# Designing a nanobody against Avd

The target is the diversity-generating retroelement protein Avd from Chloroflexota.

Target sequence: MSESPIFVKTYDLIQWLLPRTLKFSREYRFALAVPIQNHAFALQRCLIEAARANEKRETAYHLRQADVELTLLRYKIRLSRDLRVLNFQGYEHAGRLIDEVGRLLGGWMKQRGVDDAKAS

Starting nanobody, numbered sequentially along its chain: QVQLQESGGGLVQPGGSLRLSCSASGSLSSMILVGWYRQALGKQRELVANIFGLSETNYIDSVKGRFTISRDNAKNMVYLQMNSLKPEDTAVYFCNAIQFGGSPSEESTQYWGQGTQVTVSS

Modelled complex:
């Protein structure tokens, strides 16, 4: 069974993030590590819901939620670098994984007309 | 440049309530993350609750349902309402705020208050 690239790349992202965030110091475990993990799993859930939705409006809703989760993840990854729980190399790698999911998500959203927030 | 000052700590009986306040000397609205940490004697400092952005709250499991964090950007205040207090909640409570740098390449600035003691004892 073949998977759409976005699900493969989302799994790659989760697979990298989970062990890395488990190494965060205790001070930032619940402030950053757990929220990061939750965003990554919520992103995956949103994408699955979007793929299984029967109506275009429901698909659009889940894609917008996926975009929100990916955006929040990006912010918290940046914060992890700034608070030194993720070194520069880890920050750059996480960024590349996030960007790849973001590129695929952006393409899916454009295909459905979802990212046109000012569409009249 | 931003100074944080906590108030509202004190001695309370188990089951009681306290409301902690954190006053910021600068604009709180510029802070991407605000929150409360606590440090019990002989232990490492731990998160209690935070707010990311305007409304995304996060709590550690031991305080869920008992504590409520809020922020009032107009008054530059962060609050922690602590209900159903237990002896295990005894700690120094610290206000924390984090401001993003002006661009992704600029580092964030972290601010800490000096702490306020909360003691829950029979």
């Amino acid at each position: 069974m073949s998977e759409s690239p976005i699900f493969v790349k989302t799994y790659d992202l989760i697979q990298w993030l989970l062990p890395r965030t488990l190494k965060f110091s205790r001070e930032y475990r619940f402030a950053l590590a757990v929220p990061i993990q939750n965003h990554a799993f919520a992103l995956q859930r949103c994408l699955i819901e979007a793929a299984r939705a029967n109506e275009k409006r429901e698909t659009a809703y889940h894609l917008r939620q996926a975009d929100v989760e990916l955006t929040l993840l990006r912010y918290k990854i940046r914060l992890s670098r700034d608070l030194r729980v993720l070194n520069f190399q880890g920050y750059e790698h996480a960024g590349r994984l996030i960007d790849e999911v973001g590129r695929l998500l952006g393409g899916w959203m454009k295909q459905r007309g979802v990212d046109d927030a000012k569409a009249s | 440049q931003v100074q944080l000052q906590e108030s509202g700590g004190g001695l309370v009986q188990p089951g009681g309530s306290l409301r902690l306040s954190c006053s910021a000397s600068g604009s709180l609205s510029s802070m991407i993350l605000v929150g409360w940490y606590r440090q019990a004697l002989g232990k490492q400092r731990e998160l209690v609750a935070n707010i990311f952005g305007l409304s995304e709250t996060n709590y550690i499991d031991s305080v869920k349902g008992r504590f409520t964090i809020s922020r009032d950007n107009a008054k530059n205040m962060v609050y922690l309402q602590m209900n159903s207090l237990k002896p295990e909640d005894t700690a120094v409570y610290f206000c924390n705020a984090i401001q993003f740098g002006g661009s992704p390449s600029e580092e964030s600035t972290q601010y800490w208050g000096q702490g306020t003691q909360v003691t829950v004892s029979s």

The structures and binding effects described here, however plausible, are computed rather than measured.

## Mutant 1

What does Leu33Met+Tyr59Phe do to the binder's affinity for Avd? It raises the predicted affinity, and this mutant becomes the current lead.

In CDR1, Leu33 only grazes target Leu79, whereas the longer, flexible methionine packs against it. In CDR2, Tyr59 has no steady contact, and phenylalanine brushes target Phe30. Better hydrophobic contact probably explains the gain, though neither mutation is tested alone.

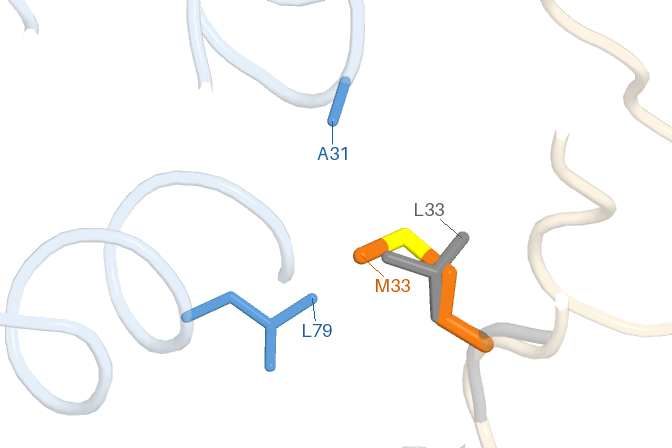
Leu33Met, with the old side chain gray, the new one orange, and target Ala31 and Leu79 blue. Only one of the repeated predictions is pictured each time, with dashes for its possible hydrogen bonds; only those that persist from model to model count as bonds in the text.

## Mutant 2

Is Phe52Val+Phe100Ile harmful or helpful to the complex? Very harmful, by prediction.

In the current lead, Phe52 rests against target Leu72, Tyr75, Lys76 and Leu79, while Phe100 in CDR3 covers target Tyr75, Arg78 and Leu79. The mutant cannot be placed reliably on Avd. Smaller, β-branched side chains may be unable to cover this helical surface.

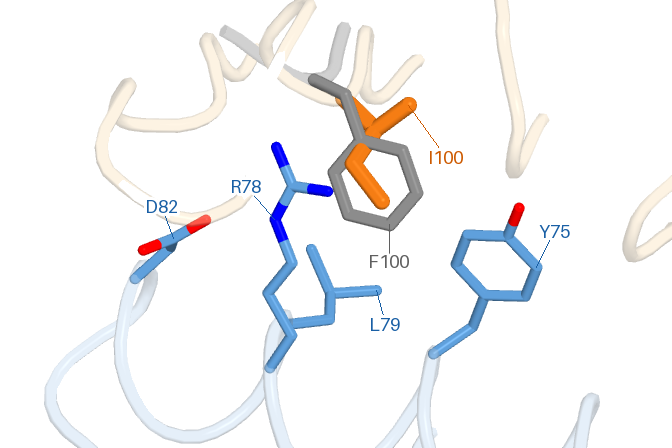
Phe100Ile beside target Tyr75, Arg78, Leu79 and Asp82.

## Mutant 3

Is the nanobody a worse binder after Ile32Arg+Pro104Asp+Ser108Gly than the current lead? Yes, it is predicted to bind far worse.

Before the change, Ile32 lies against target Leu79, the Pro104 backbone hydrogen-bonds to target Arg81, and Ser108 holds target Asp82 through backbone and side chain. No dependable arrangement emerges afterward. Placing a charge beside leucine, loosening the loop or removing the serine hydroxyl could each contribute.

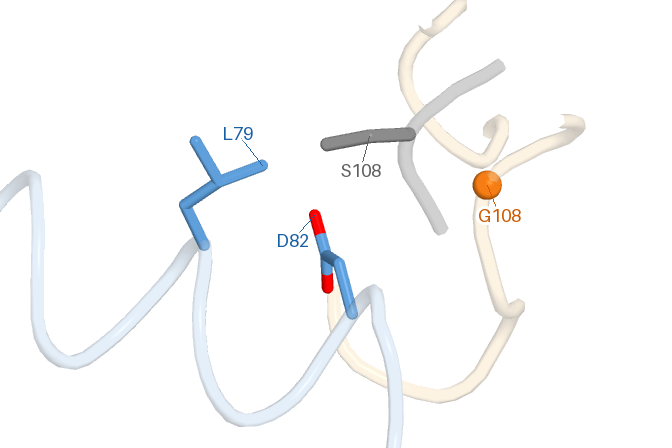
Ser108Gly near target Leu79 and Asp82.

## Mutant 4

Is the Phe52Trp+Glu107Asp mutant a stronger binder than the current lead? No, it is modelled as much weaker.

The mutations alter the Phe52 packing site and the salt bridge from Glu107 to target Arg84. Tryptophan may be too bulky, and aspartate holds its charge closer to the backbone, but without a trustworthy structure the cause stays open.

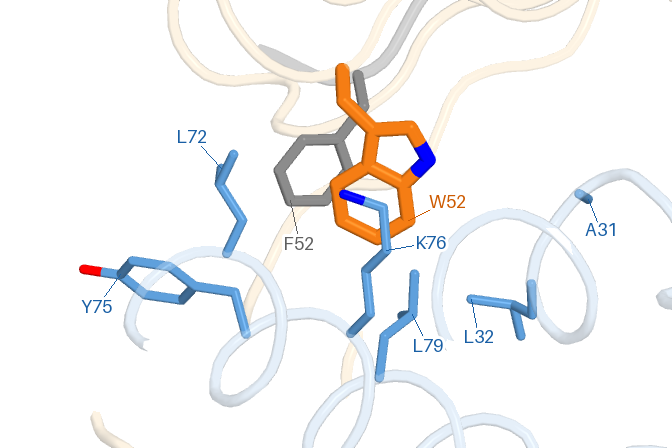
Phe52Trp among target Leu72, Tyr75, Lys76 and Leu79.

## Mutant 5

Does Ile98Trp+Phe100Asp+Glu107Gln bind Avd more tightly than the current lead does? No, the prediction is far less tightly.

Binder Ile98 normally meets target Leu83, close to the surface under Phe100. The mutant adds bulk there, swaps a ring for a charge and neutralizes the partner of target Arg84. Its placement is uncertain, so disrupted hydrophobic packing is only a likely explanation.

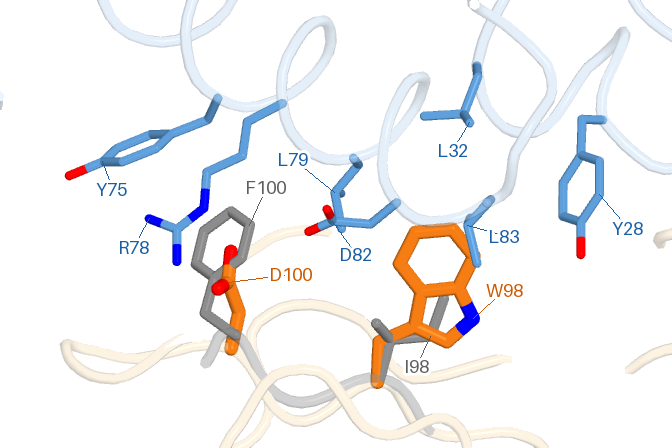
Phe100Asp+Ile98Trp laid onto the earlier design's pose, near target Tyr75, Arg78, Leu79 and Leu83.

## Mutant 6

Say we put Asn58Leu+Ile98Tyr+Phe100Tyr into the binder: gain, loss or no real change in binding? A large predicted loss.

Asn58 only skims target Phe30 and Pro35, while Ile98 and Phe100 supply close packing. The tyrosines may crowd the patch around target Leu79 and Leu83 or bury unpaired hydroxyls, although no convincing complex is available to show this.

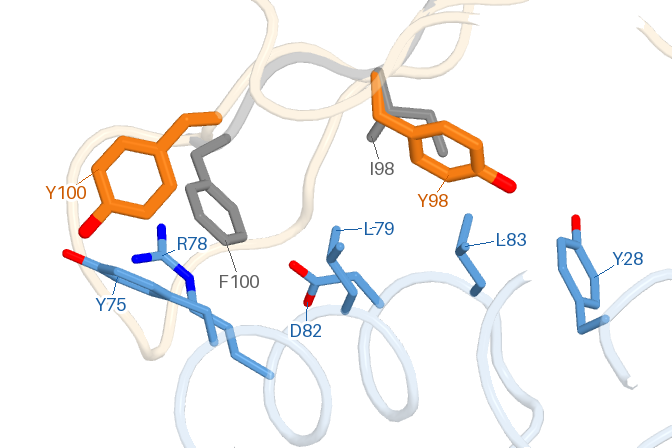
Phe100Tyr+Ile98Tyr superimposed on the earlier design's pose, with target Tyr75, Arg78, Leu79 and Leu83.

## Mutant 7

What does Phe100Tyr+Pro104Thr+Glu106Asn do to affinity? It reduces the computed affinity.

Tyr100 keeps target Tyr75 and Arg78 but loses Leu79, and Thr104 gives up the backbone hydrogen bond to target Arg81. Binder position 106 stays peripheral. Elsewhere, a backbone bond to target Arg78 shifts from Gly101 to Gly102, Asn58 gains a hydrogen bond to the backbone of target Phe30, and Gln110 bonds to target Tyr28. These additions apparently fail to offset the losses.

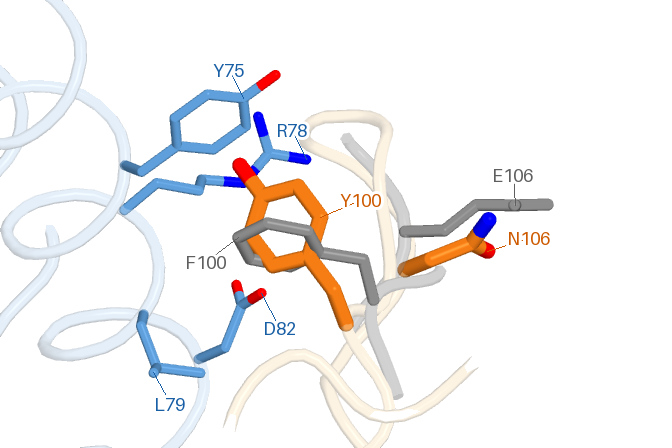
Phe100Tyr+Glu106Asn with target Tyr75, Arg78, Leu79 and Asp82.

## Mutant 8

Does Phe52Gly+Asn58Asp+Phe100Tyr harm or help the complex? It is expected to harm it severely.

Glycine removes the ring that lies across target Leu72, Tyr75, Lys76 and Leu79, and aspartate brings charge near target Phe30. The binder finds no reliable position. Since mutant 7 still docks with Tyr100, the other mutations probably contribute, with the missing ring a natural suspect.

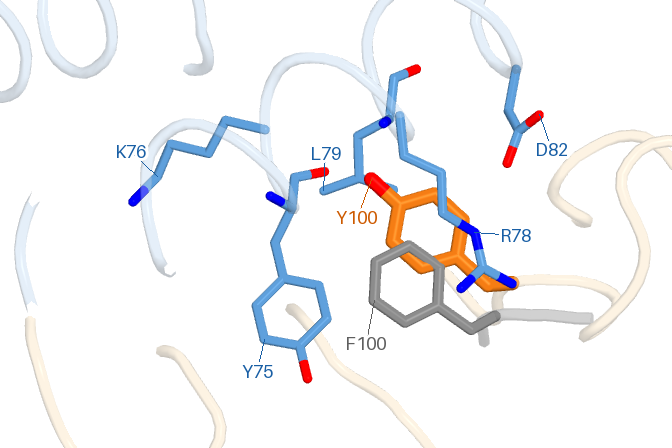
Phe100Tyr laid onto the earlier design's pose, beside target Tyr75, Lys76, Arg78 and Leu79.

## Mutant 9

Does Ile98Leu+Ser108Val leave the nanobody a worse binder than the current lead? Yes, its predicted binding is far worse.

Leucine preserves the hydrophobic character facing target Leu83, whereas valine removes the hydroxyl that bonds to target Asp82. The new contacts cannot be assigned with confidence, but chemistry points to Ser108Val as the more disruptive change.

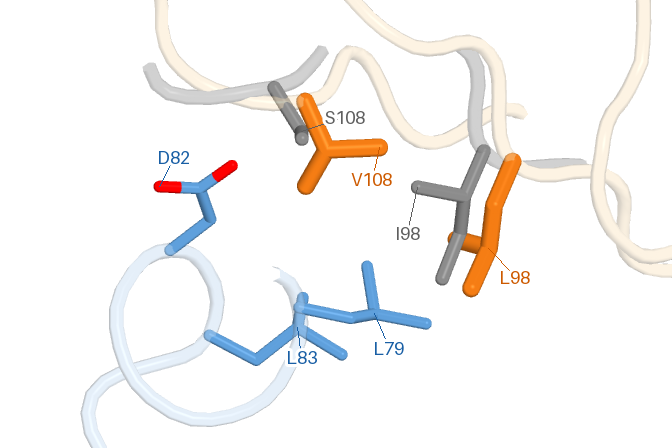
Ser108Val+Ile98Leu beside target Leu79, Asp82 and Leu83.

## Mutant 10

Is Phe100Asp+Pro104Thr a stronger binder than the current lead? No, it is computed to be much weaker.

Asp100 forms a salt bridge with target Arg78, but the ring's packing on target Tyr75, Arg78 and Leu79 disappears, as does the backbone bond from Gly101 to that arginine. Thr104 keeps the backbone bond to target Arg81. A charge pair seems a poor trade for broad nonpolar contact here.

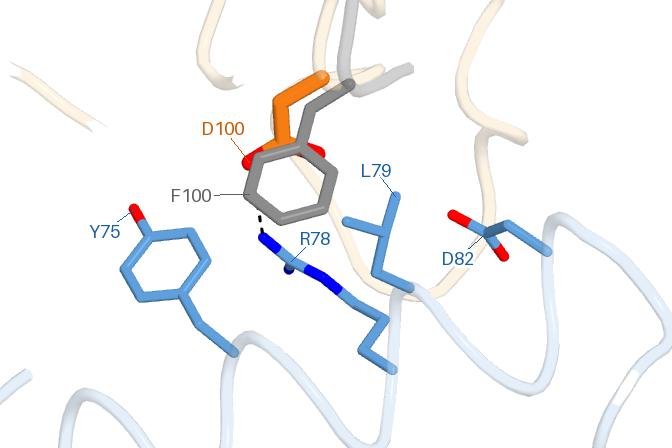
Phe100Asp facing target Tyr75, Arg78, Leu79 and Asp82.

## Mutant 11

Does Glu107Leu+Ser108Tyr grip Avd more tightly than the current lead does? No, far less tightly, according to the prediction.

Glu107 and Ser108 are the polar partners of target Arg84 and Asp82. Leucine cannot form a salt bridge, and tyrosine is probably too large to bond as serine does. The mutant yields no credible complex in which to check this.

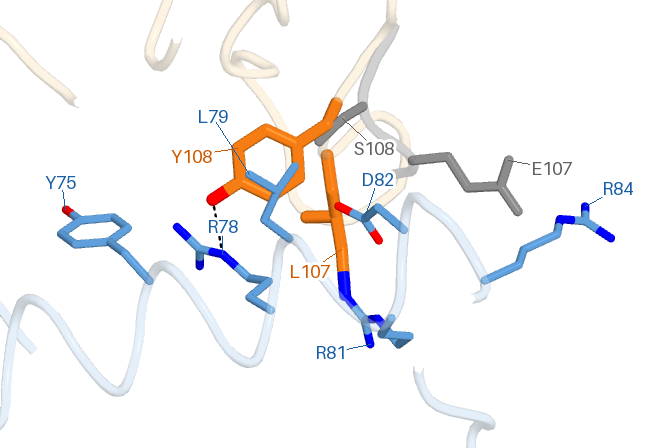
Ser108Tyr+Glu107Leu near target Arg78, Arg81, Asp82 and Arg84.

## Mutant 12

Suppose the binder carries Phe52Ala+Pro104Trp: gain, loss or no real change? A large loss in modelled binding.

The nanobody docks differently. Ala52 retains only glancing contact with target Leu72 and Lys76. In place of proline's bond to target Arg81, Trp104 lies against target Leu70, Arg74, Ile98, Asp99 and Gly102, with a backbone bond to Arg74. This new patch does not appear to compensate for the original fit.

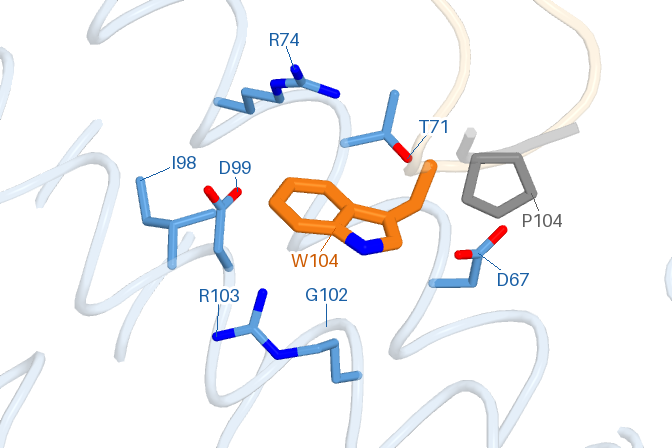
Pro104Trp with the old binder laid onto the new pose, near target Arg74, Ile98, Asp99 and Gly102.

## Mutant 13

What does Phe100Met+Glu106Arg do to affinity? It leaves the predicted affinity about the same, so the current lead stands.

Met100 covers target Tyr75, Arg78 and Leu79 as phenylalanine does, suggesting that hydrophobic reach matters more than aromaticity. Binder position 106 only skirts target Arg78 and Arg81 with either charge, which may explain why the reversal is tolerated.

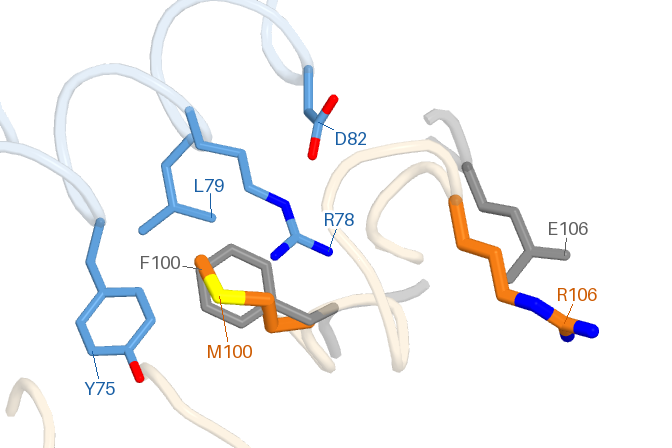
Phe100Met+Glu106Arg with target Tyr75, Arg78, Leu79 and Asp82.

## Mutant 14

Is Phe52Tyr+Glu107Val harmful or helpful to the complex? Neither: it is predicted to be roughly neutral, and is not carried forward.

Tyr52 keeps its packing on target Lys76 and Leu79 but not Leu72 and Tyr75. Val107 trades the salt bridge with target Arg84 for contact with target Asp82, and Gln110 gains a hydrogen bond to target Tyr28. The salt bridge thus looks replaceable, although gains and losses may be cancelling.

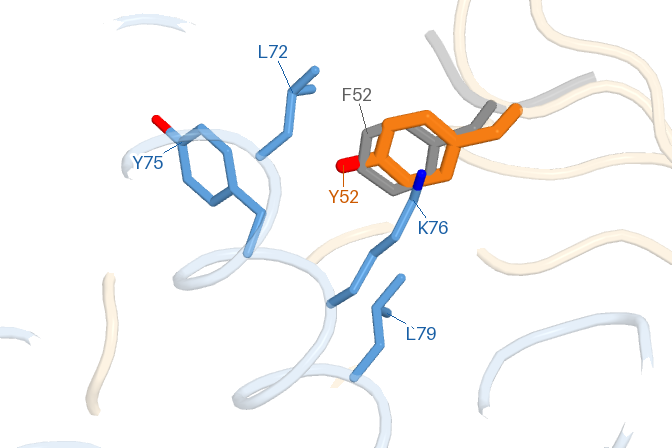
Phe52Tyr beside target Leu72, Tyr75, Lys76 and Leu79.

## Mutant 15

Is the nanobody worse than the current lead after Asn50Leu+Pro104Trp+Ser108Arg? Yes, it is expected to bind far worse.

Asn50 makes only faint contact with target Ala31, while Pro104 and Ser108 tie CDR3 to target Arg81 and Asp82. Arginine could in principle pair with that aspartate, but no well-defined complex results. The bulky replacements may keep the loop from seating.

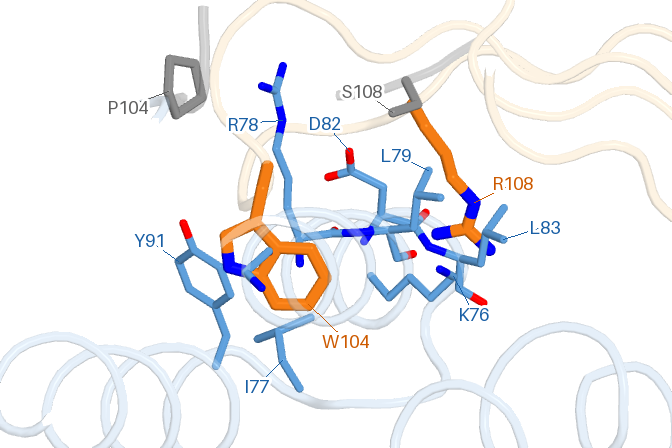
Pro104Trp+Ser108Arg overlaid on the earlier design's pose, near target Arg78, Leu79, Asp82 and Tyr91.

## Mutant 16

Is Asn58Gly+Ile98Leu+Ser103Arg a stronger binder than the current lead? Yes, it is predicted to be much stronger, and it takes over as the current lead.

Leu98 packs against target Leu79 as well as Leu83, where isoleucine reaches only the latter. Gly58 still brushes target Phe30, and Arg103 keeps serine's backbone bond to target Arg78.

The framework contacts also shift. Binder Tyr37 leaves target Glu27 to hydrogen-bond with Tyr28, binder Leu47 exchanges target Ala31 for Tyr28, and binder Arg45 loses its salt bridge to target Glu27. In CDR3, the Glu106 backbone gains a bond to target Arg81. Better seating is a plausible cause, but no single mutation can take the credit. The presence of Leu98 here does strengthen the case against Ser108Val in mutant 9.

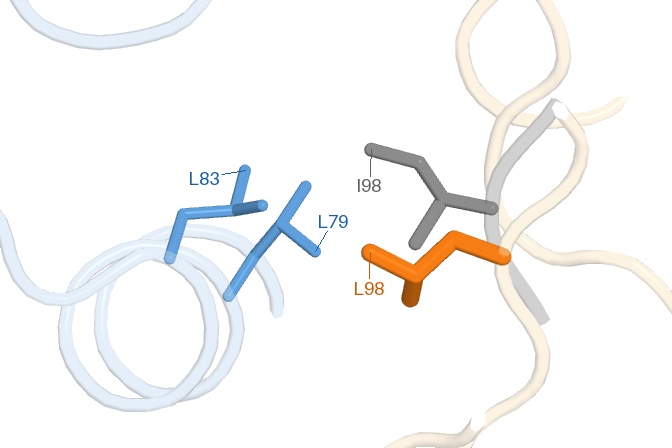
Ile98Leu beside target Leu79 and Leu83.

## The final design and what Avd asks of a binder

The best design overall is mutant 16, which carries Leu33Met+Asn58Gly+Tyr59Phe+Ile98Leu+Ser103Arg. Its interface is modelled with confidence, and its predicted binding is far better than that of the starting nanobody.

Final sequence: QVQLQESGGGLVQPGGSLRLSCSASGSLSSMIMVGWYRQALGKQRELVANIFGLSETGFIDSVKGRFTISRDNAKNMVYLQMNSLKPEDTAVYFCNALQFGGRPSEESTQYWGQGTQVTVSS

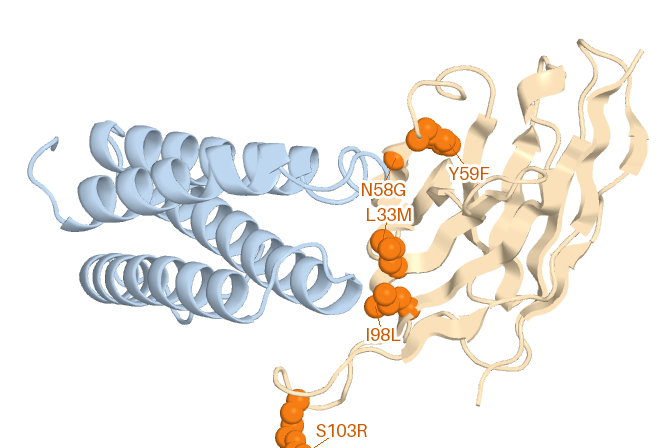
The whole final complex, with the target pale blue, the binder pale orange and side chains that differ from the start as orange spheres.

The predictions favor hydrophobic cover of the target helix around Tyr75, Leu79 and Leu83, supplied by binder Met33, Phe52, Leu98 and Phe100. Tyrosine at 52 and methionine at 100 appear tolerated. On the neighboring target loop, binder Tyr37, Leu47, Asn50 and Ile60 engage the stretch from Tyr28 to Ala31.

Around that core, they favor a CDR3 whose backbone bonds to target Arg78 and Arg81, with proline at 104 and a small, hydrogen-bonding serine at 108 facing target Asp82. Binder Glu56 and Glu107 pair with target Lys76 and Arg84, though the second pairing seems negotiable.

They disfavor mutants with small residues or tryptophan at binder position 52, large aromatics at 98, aspartate, isoleucine or tyrosine at 100, or any of the tested replacements of Pro104 and Ser108. Because every mutation comes in combination with others, each of these preferences remains an inference.